**Biochemist:** What stands out on this target is Phe95, an aromatic side chain on a strand, with Leu71 nearby and lysines around it. The target is an EthD family reductase from a Thermoproteota archaeon, and the binder is an 88-residue minibinder.

Target sequence: MYKIFVIYPKPSNVQSFDEHYEKVHIELVKRLPKLKKLRINKIIGTPTGEAEYYLIAELLFDSKQDLETALNSKEMKEAARDAMKISEGKMKVFFAEEYEKV

Starting binder sequence: NAVESFTGAVMLQAILLFESEGIDLESVKVEQERRGGRLVFRVRFRIEGEPEPRELSFSVPADAASEQEMLRRINEELKRAVEEFLRQ

In silico complex, binder last:
Amino acid sequence: MYKIFVIYPKPSNVQSFDEHYEKVHIELVKRLPKLKKLRINKIIGTPTGEAEYYLIAELLFDSKQDLETALNSKEMKEAARDAMKISEGKMKVFFAEEYEKV
Amino acid sequence: NAVESFTGAVMLQAILLFESEGIDLESVKVEQERRGGRLVFRVRFRIEGEPEPRELSFSVPADAASEQEMLRRINEELKRAVEEFLRQ
Repeated sequence: MYKIFVIYPKPSNVQSFDEHYEKVHIELVKRLPKLKKLRINKIIGTPTGEAEYYLIAELLFDSKQDLETALNSKEMKEAARDAMKISEGKMKVFFAEEYEKV
Repeated sequence: NAVESFTGAVMLQAILLFESEGIDLESVKVEQERRGGRLVFRVRFRIEGEPEPRELSFSVPADAASEQEMLRRINEELKRAVEEFLRQ
């Protein structure tokens, strides 16, 4: 599977971020074409002090072509603009191919 | 022979780099073309309230040994092109 990681640093106002993410941002992401799954990971801590990041989203796609289709969509433009707004320009984005070893 | 498409990655990064410039998101289009040993990208967009569309372009060598290196080249050159555009 292919995925987009969207990594959010701790927001200036956690309550405001959580409310907007849950009520607005997730709905924008759900509109993405070819999105297989959305995983939302709230960081609960780190063994080395303060967690630098607050939330990690994983957007999963069945193929590289499906990822490319989503990236070129208007829905992606809208979701990305909203993510930039609520992250105060500080989110990080990564493209990855998932590798699993059992 | 087959040329892998990077237009989606370019589109996402361009939108992120333009963050508060009043860009009409529906207008953003990215084209990719191979010219010899280079990939050429054209990013067209409209700024709200401006009558004429804008364009920026850049190219990178197409001979990267990996997709990760190709994306690094693309991201670096796109950032430079956007920064030059915003300075005007």

How does the starting binder meet this site?

**Structural biologist:** Mostly through its first helix. The binder's Ala9 and Leu12 sit against the target's Phe95, and Leu12 also reaches Leu71. Leu16 covers the target's Met84 and Met91, while Ile15 lies along Lys77. At the edge, the binder's Glu4 and Glu67 form salt bridges with Lys64. All of this, structures and outcomes alike, is computed by a model and not measured, so whether any of these designs really binds is unknown.

**Biochemist:** Start with M11N, on helix 1. Met11 lies against the target's Lys77. What does asparagine do there?

**Structural biologist:** The candidate is expected to be a stronger binder than the starting design, so it becomes the reference. Met11 offers only a greasy contact to Lys77; the side chain of Asn11 instead hydrogen-bonds to the backbone of the target's Leu71. A polar side chain probably suits this spot because it can satisfy a polar backbone. Nearby, the binder's Leu25 gives up its backbone hydrogen bond to Lys77.

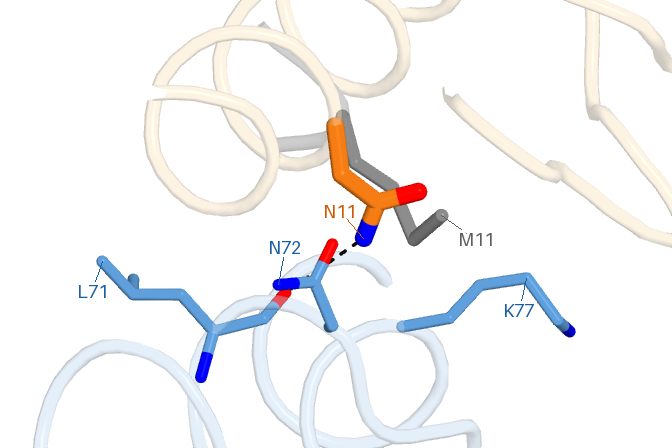
M11N in close-up, with the old side chain in gray, the new one in orange and the target's Leu71, Asn72 and Lys77 in blue. Here and below, any dashes link polar atoms that lie close in one sampled model; the description keeps to bonds found in a majority of the models.

**Biochemist:** Next, F6W/S20M/E26P. Phe6 is in the loop before helix 1, Ser20 is on that helix, and Glu26 is on the first strand. Does the extra bulk help?

**Structural biologist:** No, the combination is computed to be unfavorable, and the reference keeps its Asn11 sequence. Trp6 adds only a light touch on the target's Lys64 to the one Phe6 already has on Glu68. Met20 and Pro26 make the same slight contacts as before, with Met84 and Lys77. The contacts do not explain the loss, and the three replacements cannot be separated.

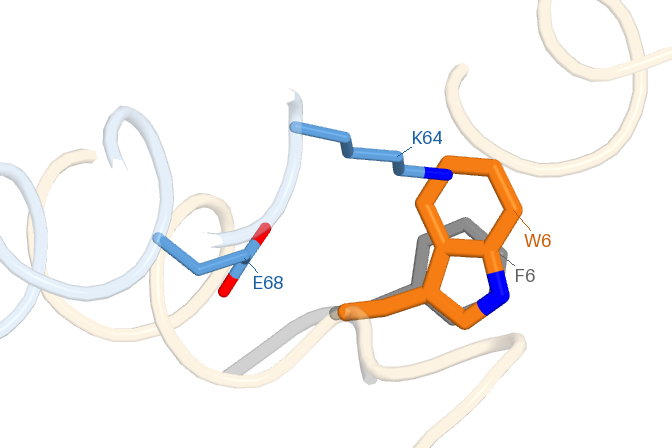
F6W in close-up, with the target's Lys64 and Glu68.

**Biochemist:** Then F6D alone, which puts a charge in that same loop position.

**Structural biologist:** This one is predicted to be strongly damaging, and it is not kept. Phe6 grazes the target's Glu68, whereas Asp6 brings a second negative charge close to it. Repulsion is the likely reason. New backbone hydrogen bonds from the binder's Glu26 and Val28 to Lys77 do not make up for it.

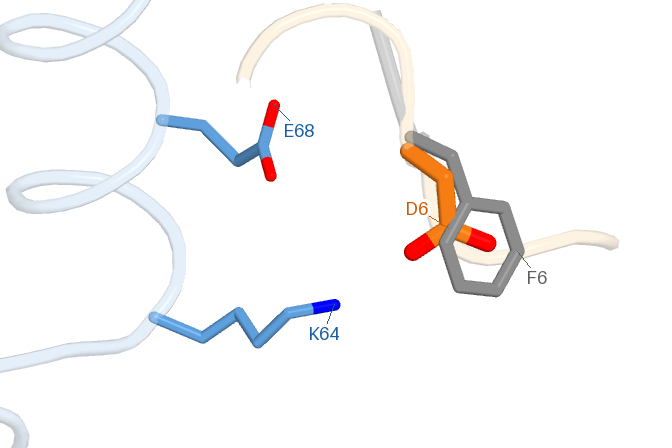
F6D in close-up, with the target's Lys64 and Glu68.

**Biochemist:** Now L16M/R34L. Leu16 faces the target's methionines from helix 1; Arg34, on the first strand, has no steady contact with the target.

**Structural biologist:** The pair is computed to be favorable, and both replacements are carried forward with Asn11. Met16 keeps Met84 and Met91 and adds the target's Val93, perhaps because its longer, unbranched chain reaches further across a greasy patch. Leu34 still touches nothing on the target, but its share in the gain is untested.

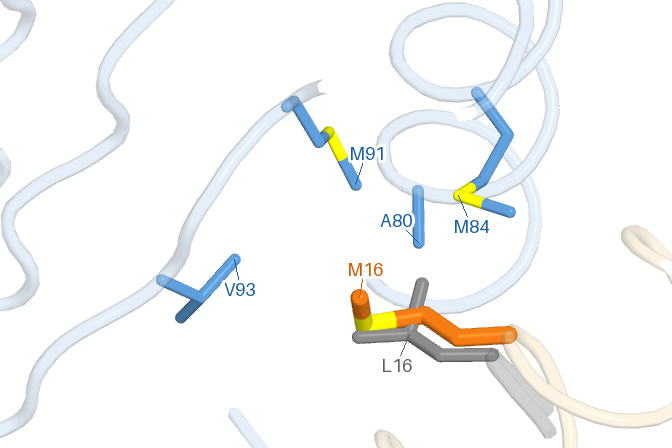
L16M in close-up, with the target's Ala80, Met84, Met91 and Val93.

**Biochemist:** E4D/L71D next. Glu4 holds the target's Lys64 from the loop, and the binder's own Leu71, on helix 2, has no steady contact. Is aspartate an adequate stand-in at position 4?

**Structural biologist:** Not here: the candidate is expected to be a weaker binder, and the reference stands. Asp4 keeps the charge but loses the salt bridge, plausibly because its side chain is shorter. Hydrogen bonds from the binder's Gly8 to Asn72 and from Asn11 to the target's Leu71 go too. Asp71 touches nothing on the target, though it may still contribute to the loss.

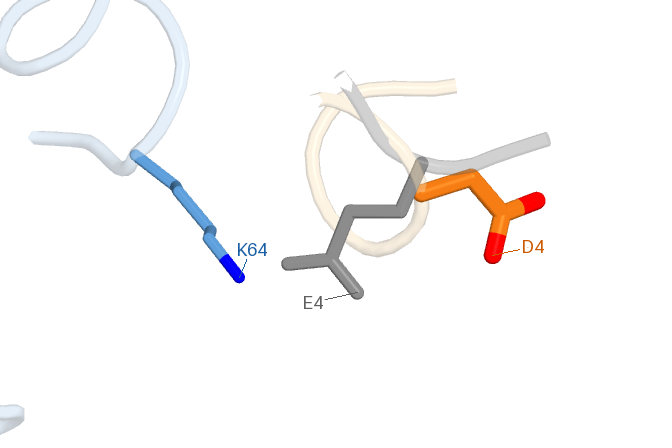
E4D in close-up, with the target's Lys64.

**Biochemist:** What about S5H/I15L/S20D? That is one loop residue and two on helix 1.

**Structural biologist:** Together they are predicted to be damaging, so none is adopted. Leu15 rests on the target's Lys77 much as Ile15 does, and His5 only grazes Glu68, as Ser5 does. Asp20 loses the faint touch on Met84. Elsewhere, Asn11 lets go of the target's Leu71 backbone, and the binder's Glu48 loses its salt bridge with Arg81. Which replacement is to blame remains open.

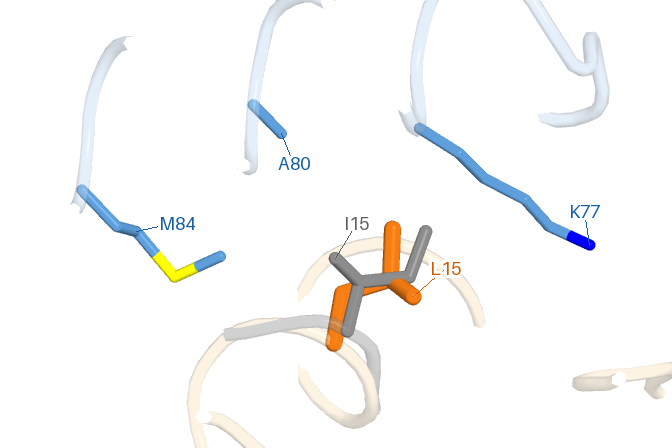
I15L in close-up, with the target's Lys77, Ala80 and Met84.

**Biochemist:** E4N/L12Y returns to the lysine contact and also changes Leu12, which sits against the target's Leu71 and Phe95.

**Structural biologist:** A much weaker binder is expected, and the reference is unchanged. Asn4 has no charge to offer Lys64, and that salt bridge disappears. Tyr12 still meets the target's Leu71 but trades Phe95 for Ala80, and Met16 loses Met91. The larger, partly polar ring probably fits this greasy spot less well, though the two replacements are not tested apart. A new salt bridge from the binder's Glu19 to Arg81 does not rescue the candidate.

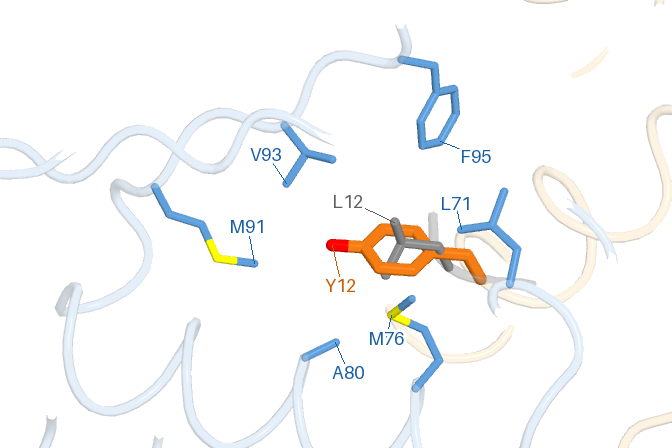
L12Y in close-up, with the target's Leu71, Met76, Ala80, Met91, Val93 and Phe95.

**Biochemist:** Go the other way in size at that position: L12A/E19W/L71K. Glu19 lies against the target's Met84.

**Structural biologist:** This is computed to be highly unfavorable, and it is dropped. The model does not settle on a trustworthy placement, so there are no new contacts to read. Ala12 has far less greasy surface for the target's Leu71 and Phe95, which may matter, but Trp19 and Lys71 change at the same time.

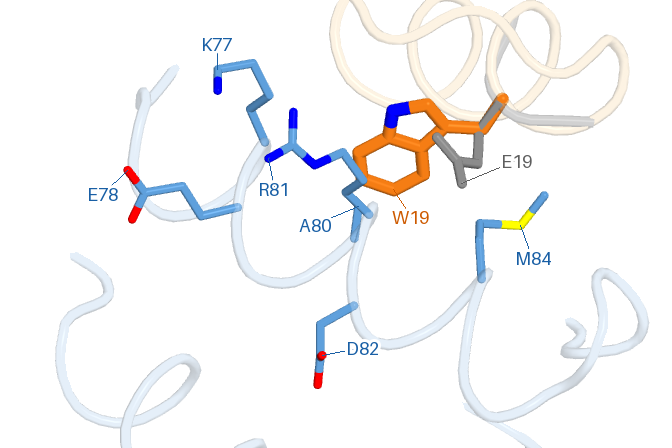
E19W in close-up, laid onto the earlier design's pose, with the target's Lys77, Glu78, Ala80, Arg81, Asp82 and Met84.

**Biochemist:** S20K by itself, then, near the end of helix 1?

**Structural biologist:** It is predicted to be tolerated, with no real change in binding, so Ser20 stays in the reference. Ser20 brushes the target's Met84; Lys20 does the same and also brushes Gly89. Such light contact suggests a position at the rim with little influence.

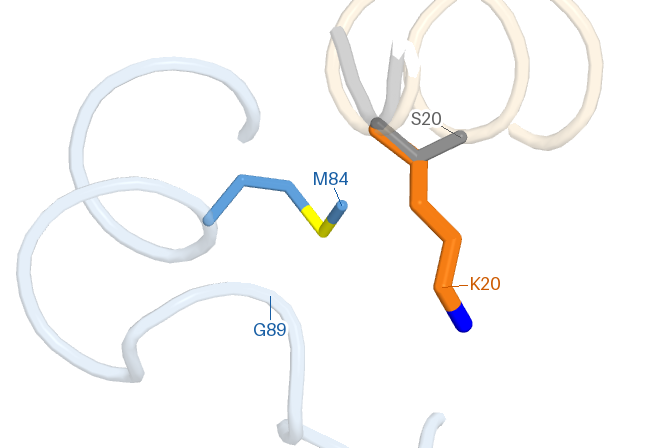
S20K in close-up, with the target's Met84 and Gly89.

**Biochemist:** T7S/G8M/A9S changes three neighbors where helix 1 begins. Thr7 hydrogen-bonds the target's Asn72, Gly8 uses its backbone to reach Glu68 and Asn72, and Ala9 sits on Phe95.

**Structural biologist:** The trio is expected to bind far more weakly, and the reference holds. Again the model gives no reliable pose. A likely factor is size: Met8 puts a long side chain where glycine has none, at a point of close backbone contact. Ser7 and Ser9 could contribute as well.

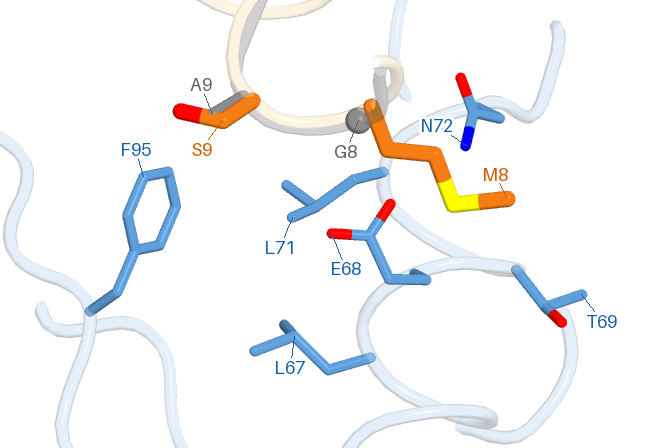
G8M and A9S in close-up, laid onto the earlier design's pose, with the target's Leu67, Glu68, Thr69, Leu71, Asn72 and Phe95.

**Biochemist:** Consider L25Q/E26Y, where the loop runs into the first strand, beside the target's Lys77 and Arg81.

**Structural biologist:** No meaningful difference is predicted, so the pair is tolerated but not adopted. Tyr26 gains a backbone hydrogen bond to Lys77 and lies against it. In exchange, Gln25 loses its light touches, and Arg81 loses both Asp24 and the salt bridge with the binder's Glu48. Gains and losses may simply cancel.

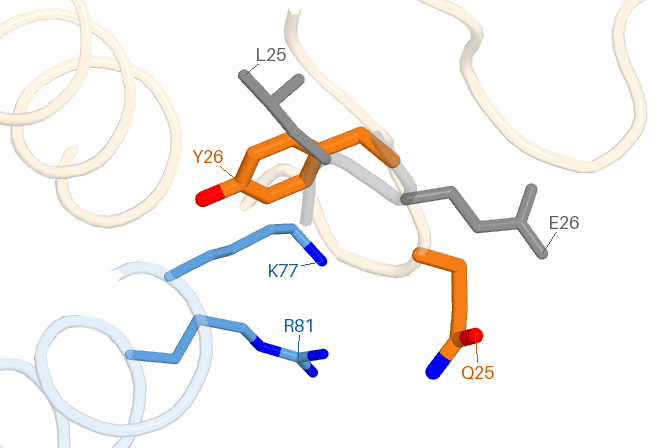
E26Y and L25Q in close-up, with the target's Lys77 and Arg81.

**Biochemist:** I15Y/M16L/L71I puts leucine back at position 16 and an aromatic ring beside it.

**Structural biologist:** The combination is predicted to be severely damaging, and Met16 remains. Tyr15 actually gains contacts, lying on Lys77 and Arg81 and hydrogen-bonding to Arg81. Leu16, however, loses the target's Val93, and Gly8 loses its hydrogen bond to Asn72. Asn11 turns from the target's Leu71 backbone to Asn72 and Lys77. The added ring may disturb the helix's seat, but the contacts do not prove it.

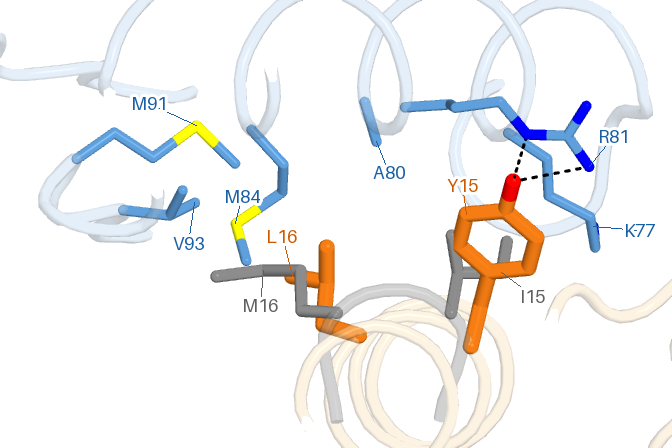
M16L and I15Y in close-up, with the target's Lys77, Ala80, Arg81, Met84, Met91 and Val93.

**Biochemist:** E4Q/A9P/E19L: another uncharged residue at position 4, a proline within helix 1, and a greasy residue near Met84.

**Structural biologist:** A far weaker binder is expected, and nothing is carried over. No dependable pose emerges. Proline tends to disrupt helices, so Pro9 is a reasonable suspect, while Gln4 lacks the charge for a salt bridge with Lys64. Neither they nor Leu19 can be judged alone.

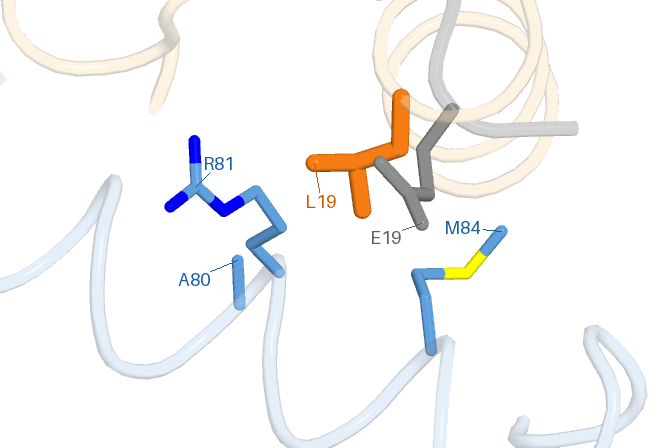
E19L in close-up, laid onto the earlier design's pose, with the target's Ala80, Arg81 and Met84.

**Biochemist:** E4Y/E26S tries an aromatic side chain against the target's Lys64.

**Structural biologist:** That is computed to be strongly unfavorable, leaving the reference as it is. Tyr4 does lie against Lys64, but without the salt bridge; contact alone seems a poor substitute for opposite charge. Ser26 touches Lys77 as lightly as Glu26 does. The salt bridge between the binder's Glu48 and Arg81 is also lost, so position 4 may not carry all the blame.

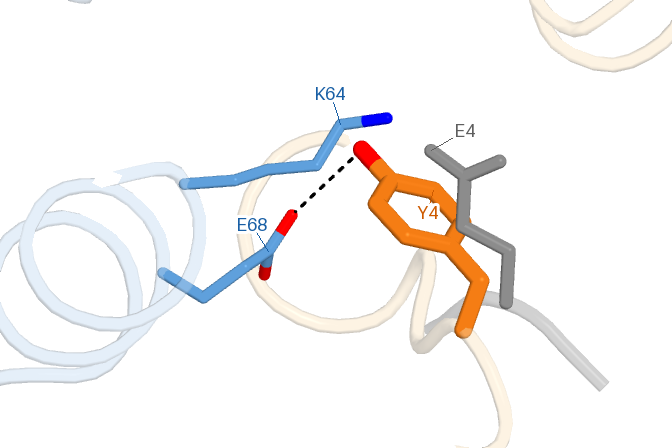
E4Y in close-up, with the target's Lys64 and Glu68.

**Biochemist:** P51E is in a loop, away from the target. Does it matter?

**Structural biologist:** Hardly: the replacement is predicted to be tolerated, at about the level of the reference, which keeps Pro51. Neither residue has a steady contact with the target, which fits the flat result.

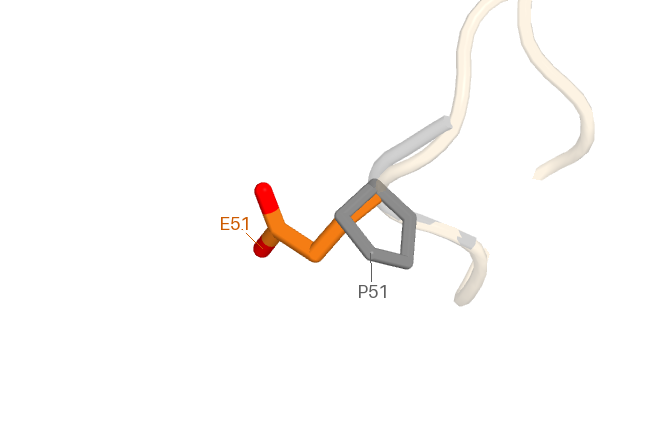
P51E in close-up, with no target residue close enough to be drawn.

**Biochemist:** And D24S/V28I/P53T? Asp24 lies on the target's Arg81, while Val28 and Pro53 have no steady contact.

**Structural biologist:** The set is predicted to be advantageous, and all three replacements enter the reference. Ser24 only grazes Arg81, but the backbones of the binder's Leu25 and Glu26 now hydrogen-bond to Lys77, and Ile28 touches that lysine lightly. Those backbone bonds may outweigh the lost contact. Thr53 touches nothing, and the gain cannot be assigned to any one replacement.

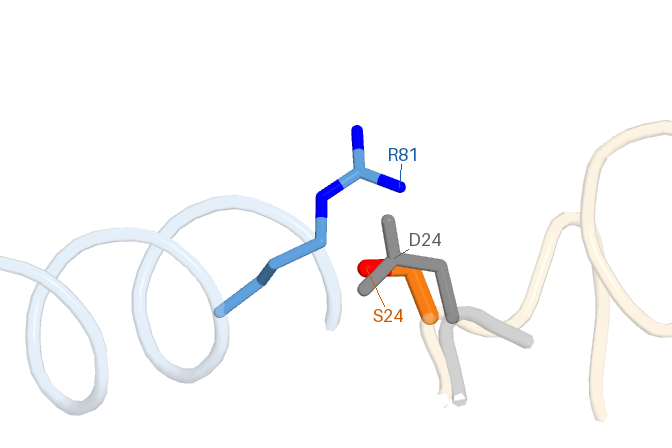
D24S in close-up, with the target's Arg81.

**Biochemist:** So which sequence do we end with?

**Structural biologist:** With the reference as it now stands, carrying M11N, L16M, R34L, D24S, V28I and P53T. It is the best overall, and is expected to be a far stronger binder than the starting design.

Final binder sequence: NAVESFTGAVNLQAIMLFESEGISLESIKVEQELRGGRLVFRVRFRIEGEPETRELSFSVPADAASEQEMLRRINEELKRAVEEFLRQ

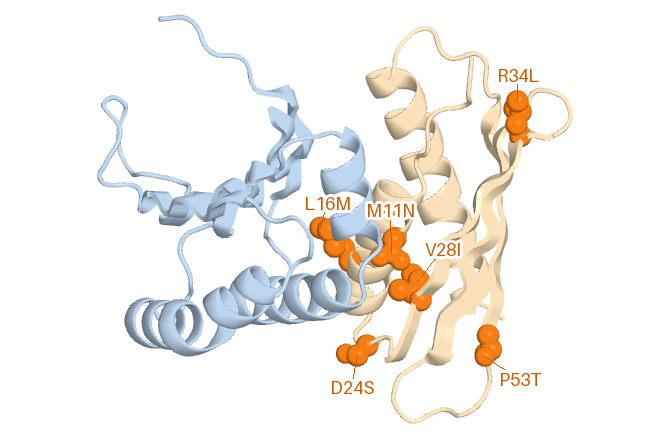
The whole final complex, with the target in pale blue, the binder in pale orange and the side chains that differ from the start as orange spheres.

**Biochemist:** What, then, does this target want from a binder?

**Structural biologist:** The predictions favor a helix with a greasy face and polar or charged residues around it. Leucine at 12 covers the target's Leu71 and Phe95; both tyrosine and alanine there come with large predicted losses, though always alongside other replacements. Methionine at 16 suits Met84, Met91 and Val93. Asparagine at 11 is the clearest gain, since it is tested alone and reaches the backbone of the target's Leu71.

At position 4, glutamate is favored for Lys64. Aspartate, asparagine, glutamine and tyrosine all appear in weaker candidates, again never alone. Keeping Thr7, Gly8 and Ala9 small where the helix meets Asn72 and Phe95 looks prudent, as does keeping proline out of that stretch. Near Lys77, backbone hydrogen bonds from Leu25 and Glu26 accompany the last gain, but they do not guarantee one.

The firmest warning is against a negative charge at position 6, beside the target's Glu68: aspartate is tested alone there and is predicted to be strongly damaging. Positions 20 and 51 look more forgiving, at least toward the single replacements tried, lysine and glutamate.